Edits to a Nanobody Against a DUF309 Domain-Containing Protein

The target is a DUF309 domain-containing protein from Verrucomicrobiota, and the sequence shown may be one domain of it.

Target sequence: MSKGERISQFVRELEGDEVNPSGDVATHPFYRAFFRCWNEQRYYEAHDVLEQLWLNSDTEDDNFFKGLIQAAGAFVHLQKNFEHPTHAKHSRRLRPAVKLFELAEKNLSRFGPRHHALDVLALVDVLRATREKITDSDLKVNPWSPKTAPKVELSPRKN
Starting binder, a nanobody (VHH): QVQLQESGGGLVQAGGSLRLSCAASGGTLSDYAMGWFRQAPGKEREFVAASNGSGSNTYYADSVRGRFTISRDNAKNTVYLEMNSLKPEDTAVYYCAAVDPFSGIGFREDDFEFWGQGTQVTVSS

Predicted structure:
């Protein structure tokens, strides 16, 4: 079974059968699964799910999806560092996390303040604040923990 | 910071084979997604092949699929490009590249952060 097939099955188990005939990203099961995984601190799965959507999508949302993927990846680095703070490899994950935050902030900032039911400005502010805590500490402090993990909710507008 | 050095280029007749190597130092290859790009004279640098950080997935440009194989040897901290059934249009400088596996592998050169110096491959008809 290919990676794409495994991810599709994972999303089907998590969100149910795909039902998105309109093509609206905000209701796409892979897009929704990203945020569910993110809020469960399953950042690796969030990255993989959205990467699959991104590889099969049109170019208009290319930087938007890329920015979300990079944000999830930054939190993978922070989570690995938190879990293994003295491990030879995982103790050095703050610099890669900072680089991914910078990329994510750049890629997402073009889509504010809201895009596909996401408060993009609020997310970018979270990413920037997290990155700054790391860089202000000269790459010595990881501000992420299971208790402080940011949550992100989709908020469909009915105007 | 990881440093990359390519080797194994040279002159080969059409239909022949070459194996390129990319040795990494100052970093561990398993921490990176790896890619091969090439640039023919007068053309833009183009994607050839990529391997994700775990090595579980490989990707190929349509022009090389079935003829080229990317692989890794973690013990030697080296990534390879096995090139078979070479054609004159494969003539180019070949570059090895590396990037954080979570940066989104868009198969574009500006998605990759670390680059080797390149090795020339020339395929004669």
């Amino acid at each position: 079974m290919s990676k794409g097939e495994r991810i599709s099955q994972f999303v089907r188990e998590l969100e149910g059968d795909e039902v998105n005939p309109s093509g609206d990203v905000a209701t796409h099961p892979f897009y929704r699964a990203f945020f569910r995984c993110w809020n469960e601190q399953r950042y690796y799965e969030a990255h993989d799910v959205l990467e699959q959507l991104w590889l099969n999508s049109d170019t208009e949302d290319d930087n938007f999806f890329k920015g979300l993927i990079q944000a999830a990846g930054a939190f993978v680095h922070l989570q690995k560092n938190f879990e293994h703070p003295t491990h030879a490899k995982h103790s050095r994950r703050l610099r890669p996390a900072v680089k991914l935050f910078e990329l994510a902030e750049k890629n997402l900032s073009r889509f504010g303040p809201r895009h596909h039911a996401l408060d993009v400005l609020a997310l970018v502010d979270v990413l920037r604040a997290t990155r700054e805590k790391i860089t202000d500490s000269d790459l010595k402090v990881n501000p992420w923990s299971p208790k402080t993990a940011p949550k992100v909710e989709l908020s469909p507008r009915k105007n | 910071q990881v440093q990359l050095q390519e080797s194994g280029g040279g002159l080969v007749q059409a239909g022949g084979s070459l194996r390129l190597s990319c040795a990494a130092s100052g970093g561990t290859l398993s921490d990176y997604a790896m890619g091969w790009f090439r640039q023919a004279p007068g053309k833009e640098r183009e994607f050839v092949a990529a391997s994700n950080g775990s090595g579980s997935n490989t990707y190929y440009a349509d022009s090389v699929r079935g003829r080229f194989t990317i692989s890794r040897d973690n013990a030697k901290n080296t990534v390879y490009l096995e090139m078979n059934s070479l054609k004159p249009e494969d003539t180019a400088v070949y570059y090895c590249a590396a990037v954080d596996p979570f940066s989104g592998i868009g198969f574009r050169e500006d998605d990759f952060e670390f680059w080797g110096q390149g090795t020339q491959v020339t395929v004669s008809s």

Both the structures and the effects on binding described here were computed from models, and none has been tested by experiment.

The first variant carried F107A. Counting sequentially along the nanobody chain, F107 lies in CDR3, the longest of the three binding loops, where its ring packed against L55 of the target. Relative to the running best, here the starting binder, F107A is predicted to bind about the same. A107 made no steady contact with the target, so the packing on L55 was lost at little predicted cost. The contact may simply have contributed little. The starting binder remained the running best.

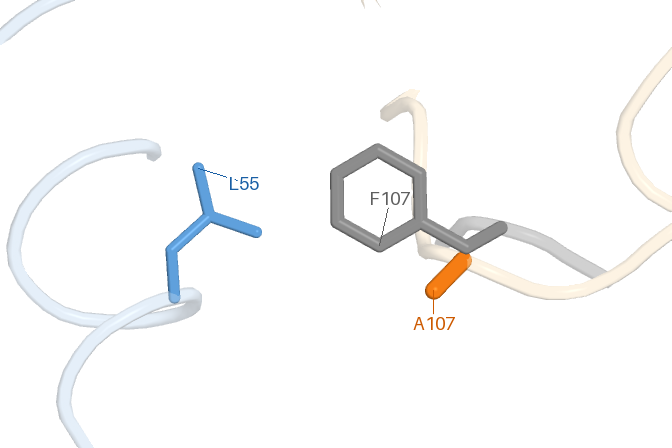
Close-up of F107A, with the old side chain in gray, the new one in orange and target residue L55 in blue. Only one of the repeated predictions is pictured each time, with dashes for its possible hydrogen bonds; only those that persist from model to model count as bonds in the text.

The next variant carried F102I, also in CDR3. F102 was the binder's broadest contact, packing on target residues Y44, H47, G73, V76 and H77. It seems that F102I, when placed in the running best, is strongly unfavorable to predicted binding. The model gave no placement of this variant that could be trusted, so its contacts cannot be read. Isoleucine is greasy but lacks an aromatic ring, and the ring may be what this site needs. The edit was dropped.

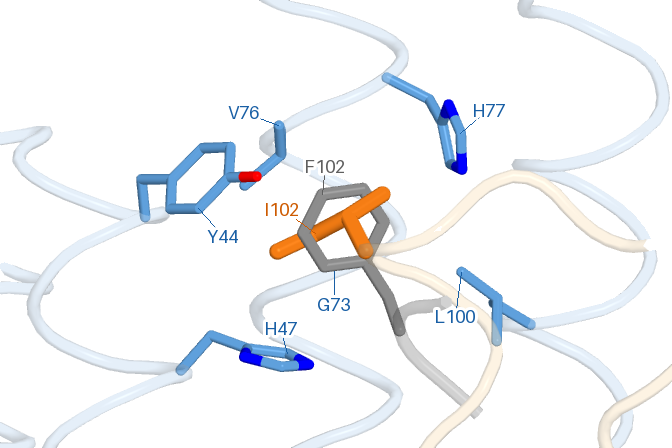
Close-up of F102I with target residues Y44, H47, G73, V76, H77 and L100.

I105L exchanged one CDR3 side chain for another of the same size and similar greasiness. I105 made only light contact with E51, W54 and L55 of the target. Here's the takeaway for I105L: predicted binding holds steady. L105 touched the same three residues just as lightly, which fits so conservative a swap. The running best was left unchanged.

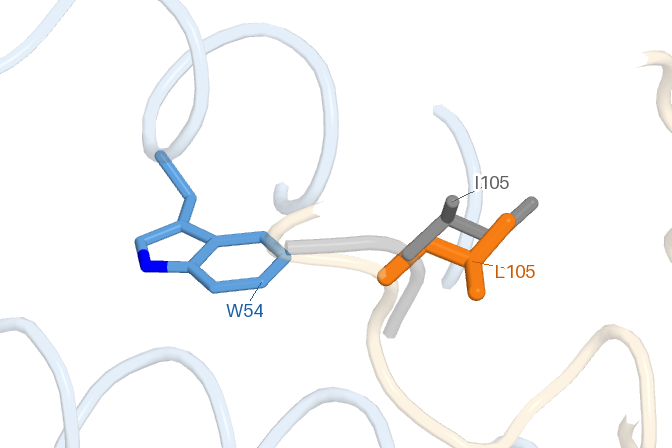
Close-up of I105L with target residue W54.

S103A removed a hydroxyl group from CDR3. The backbone of S103, not its side chain, formed a hydrogen bond to the target's Q70. S103A vs. the running best (predicted binding): a large advantage to the variant. The backbone of A103 kept the bond to Q70, and the backbone of I105 gained one to E51. The serine hydroxyl had no steady partner on the target in the model, so losing a polar group there may have helped. S103A was carried forward, and this variant became the running best.

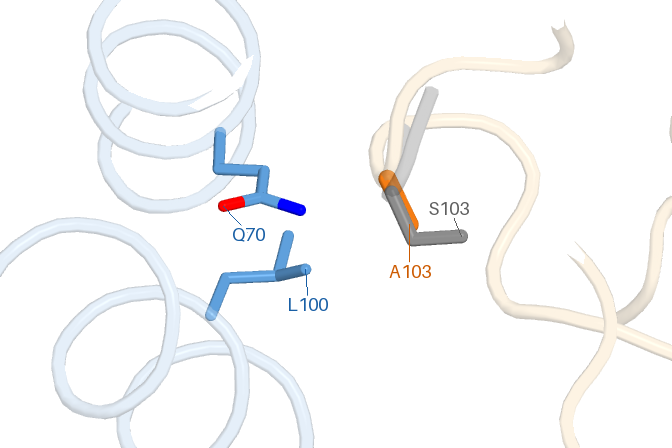
Close-up of S103A with target residues Q70 and L100.

R108T was tried in this new background. In CDR3, R108 formed a salt bridge with D62 of the target, although its positive charge also lay close to that of K66. The sequence containing R108T was predicted to bind the target much more loosely. T108 made no steady contact, and the backbone hydrogen bond from I105 to E51 disappeared as well. Threonine carries no charge and cannot replace the salt bridge, which probably outweighed the unfavorable closeness to K66. R108 stayed.

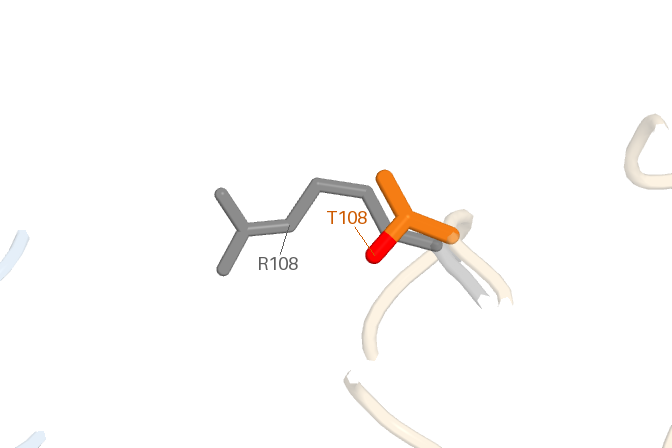
Close-up of R108T, with the old binder laid onto the new pose; no target residue is close enough to be drawn.

I105V returned to a position already visited. Since S103A, the backbone of I105 had been hydrogen bonded to E51. I105V vs. the running best: weaker, by prediction. V105 kept only light contact with E51, W54 and L55, and the backbone bond was gone. Valine is smaller than isoleucine or leucine, so it may fill this spot less well. Isoleucine was retained.

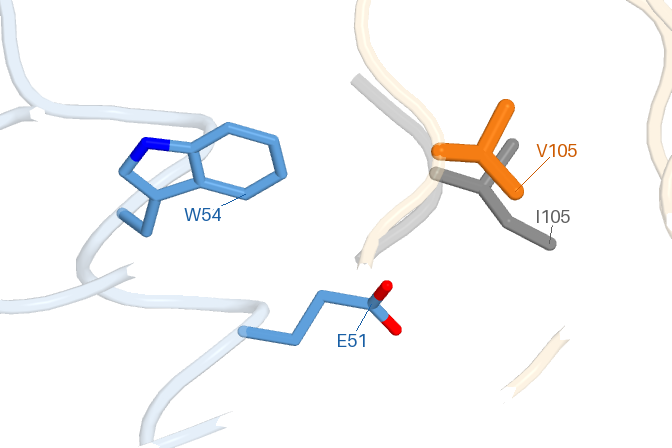
Close-up of I105V with target residues E51 and W54.

S30V moved to CDR1, where S30 had no steady contact with the target. Relative to the running best, S30V is predicted to bind less well. V30 made no steady contact either, so the contacts do not explain the loss. The edit was not kept.

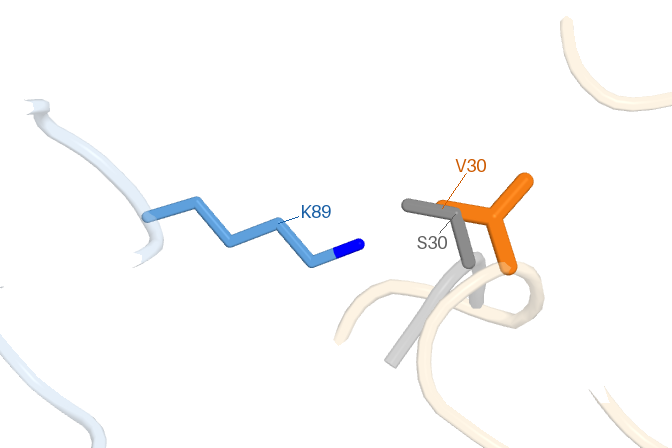
Close-up of S30V with target residue K89.

D110F replaced a small acid in CDR3 with a large aromatic residue. D110 made slight contact with the target's K66. It seems that D110F, when placed in the running best, is unfavorable to predicted binding. F110 had no steady contact, and the backbone bond from I105 to E51 was lost. Phenylalanine differs from aspartate in charge, polarity and bulk, and this variant alone could not say which difference mattered. D110 was kept.

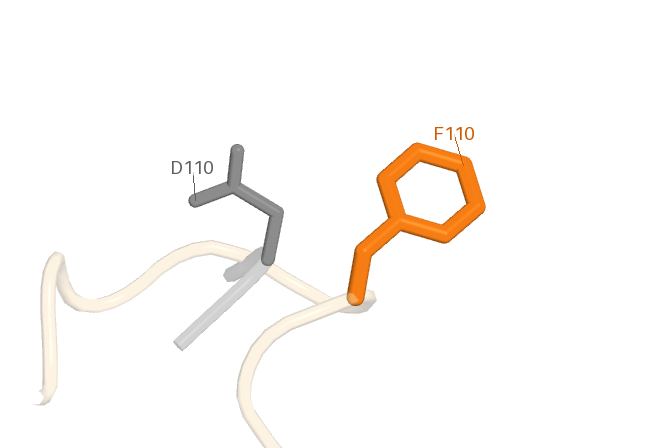
Close-up of D110F; no target residue is close enough to be drawn.

D100E kept the negative charge but lengthened the side chain. In CDR3, D100 was hydrogen bonded to the target's H77 and packed on H77 and L100. Here's the takeaway for D100E: predicted binding deteriorates sharply. The whole pose shifted, leaving E100 only grazing H77. The binder's N52, S54 and G55 gained contacts with E51, Y44 and K3 respectively, while I105 lost its bond to E51. Since the charge was unchanged, the extra length is the likely culprit. The running best kept its aspartate.

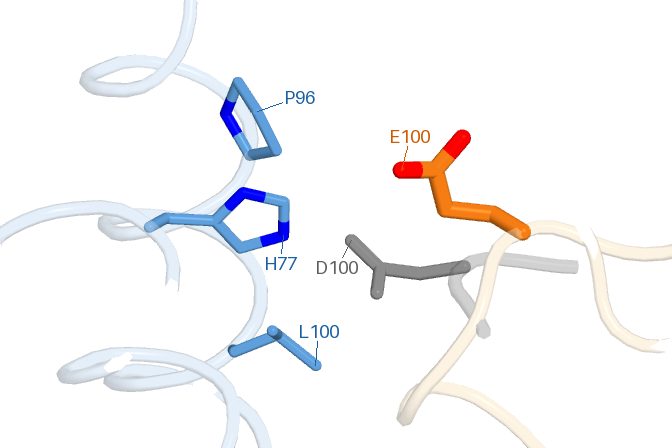
Close-up of D100E with target residues H77, P96 and L100.

F102Y revisited the broad aromatic contact, adding a hydroxyl group to the ring. F102 packed on Y44, H47, G73, V76 and H77, and its backbone was hydrogen bonded to H47. F102Y vs. the running best (predicted binding): advantage to the variant. Y102 packed on the same five target residues, though the backbone bond to H47 was no longer present. The contacts therefore do not show where the gain came from; a polar group on the ring may suit surroundings that include two histidines and a tyrosine. F102Y joined S103A in the running best.

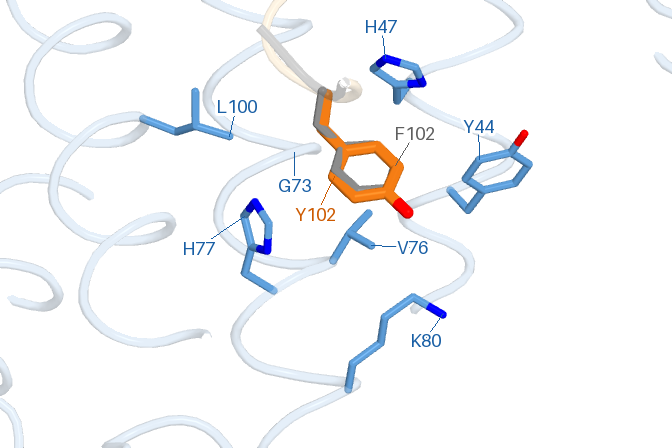
Close-up of F102Y with target residues Y44, H47, G73, V76, H77, K80 and L100.

P101T altered the residue just before Y102. P101 itself only brushed against H47 of the target. The sequence containing P101T was predicted to bind the target much more loosely. T101 brushed H47 in the same way, but elsewhere the binder's Y59, in CDR2, exchanged a hydrogen bond to K3 for packing on L55. That change seems small for so large a loss. Proline restricts the backbone more than threonine does, so the loop may have depended on its stiffness. Proline was kept.

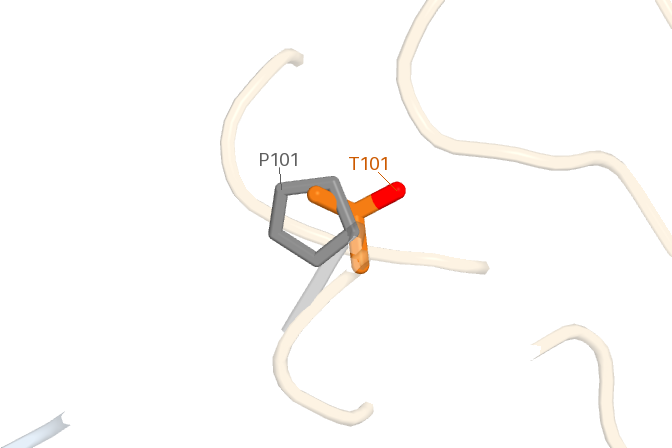
Close-up of P101T; no target residue is close enough to be drawn.

A103N put a larger, polar side chain at the position S103A had changed. The backbone of A103 was hydrogen bonded to Q70. A103N vs. the running best: much weaker, as modeled. No reliable placement emerged, so the fate of that bond is unknown. Asparagine's added size and polarity may both have fitted poorly here. Alanine stayed in place.

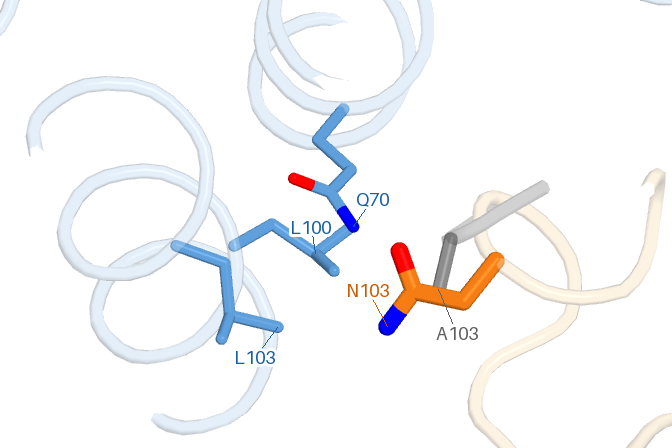
Close-up of A103N, with the variant laid onto the earlier design's pose, and target residues Q70, L100 and L103.

G104S added a small side chain where there had been none. G104 lay lightly against H47, E51, W54 and I69 of the target. Relative to the running best, G104S is predicted to bind far less well. Again the model offered no dependable pose. With four target residues so near, there may be no room for even a small side chain. Glycine was retained.

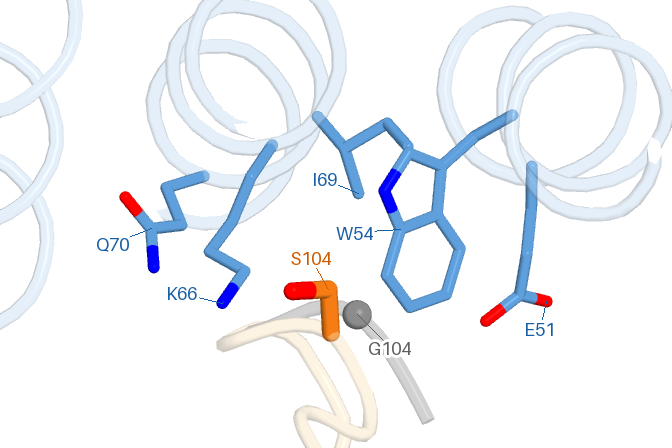
Close-up of G104S with target residues E51, W54, K66, I69 and Q70.

A103G tested the same alanine from the other direction, removing its methyl group. The alanine's backbone bond to Q70 was again the contact at stake. It seems that A103G, when placed in the running best, is highly unfavorable to predicted binding. G103 lost the bond and only skimmed H47, K66, I69, Q70 and L100. Y59 also lost its bond to K3, and Y102 its packing on H47. Glycine makes a chain more flexible, which may have loosened the loop. The alanine remained.

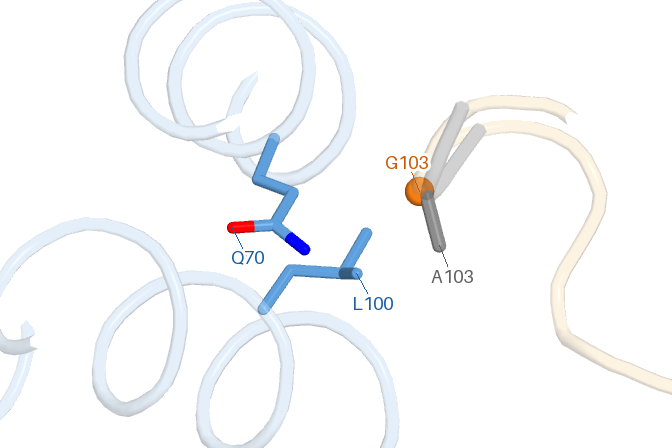
Close-up of A103G with target residues Q70 and L100.

D110N removed the charge from D110 while nearly preserving its size and polarity. As before, D110 made slight contact with K66. Here's the takeaway for D110N: predicted binding holds steady. N110 touched K66 just as lightly. Set beside D110F, this suggests that the negative charge matters little here, and that a large, greasy side chain is the poorer fit. The running best did not change.

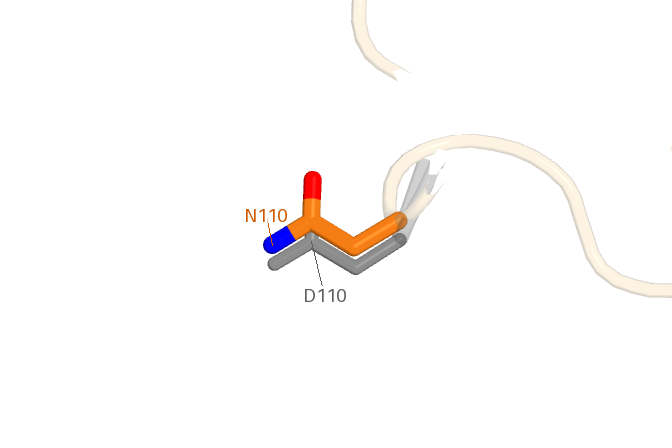
Close-up of D110N; no target residue is close enough to be drawn.

Y102I removed the aromatic ring at position 102. Y102 packed on Y44, H47, G73, V76 and H77. Y102I vs. the running best (predicted binding): a large advantage to the running best. As with F102I, no trustworthy pose was found. Isoleucine was predicted to do poorly in both backgrounds, which strengthens the inference that an aromatic ring is needed. Tyrosine was kept.

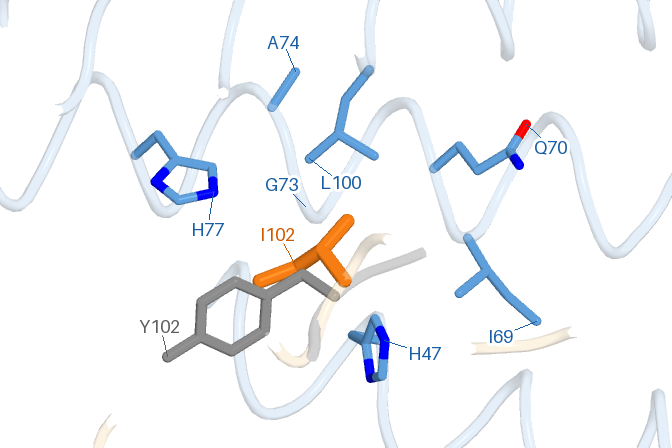
Close-up of Y102I with target residues H47, I69, Q70, G73, A74, H77 and L100.

The overall best design was thus the starting binder with S103A and F102Y, predicted to bind far better than the start.

Final binder: QVQLQESGGGLVQAGGSLRLSCAASGGTLSDYAMGWFRQAPGKEREFVAASNGSGSNTYYADSVRGRFTISRDNAKNTVYLEMNSLKPEDTAVYYCAAVDPYAGIGFREDDFEFWGQGTQVTVSS

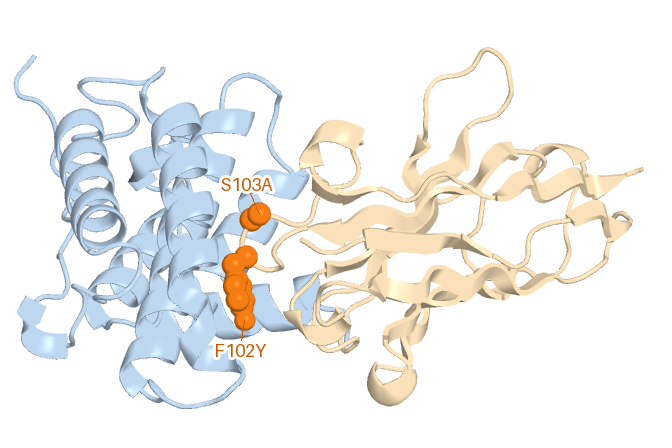
The whole final complex, with the target in pale blue, the binder in pale orange and the side chains that differ from the start as orange spheres.

What this target wants from a binder, so far as the predictions show, is a closely fitted CDR3. Position 102 carries the broadest contact and calls for an aromatic side chain, with tyrosine favored over phenylalanine and isoleucine to be avoided. Position 103 favors alanine: serine, asparagine and glycine were all predicted to be much poorer choices. Glycine at 104 and proline at 101 are best left alone, though the reason for the proline is less certain.

Charge and length matter nearby. Position 100 favors aspartate over the longer glutamate, beside H77 and L100. Position 108 favors arginine, which can pair with D62, over uncharged threonine. Position 105 favors isoleucine over valine; leucine matched isoleucine, but was tried only before S103A was in place. Position 110 tolerates aspartate or asparagine but not phenylalanine. Position 107 seemed to tolerate alanine, again tested only in the starting binder. In CDR1, S30 is better kept than changed to valine, for reasons the contacts do not reveal.

The final model also pairs the binder's acids with basic residues on the target: D31 with K89 and R92, D111 with K66, and E113 with K99. Opposite charges make these pairings sensible ones to preserve, but no variant tested them, so their importance remains an expectation.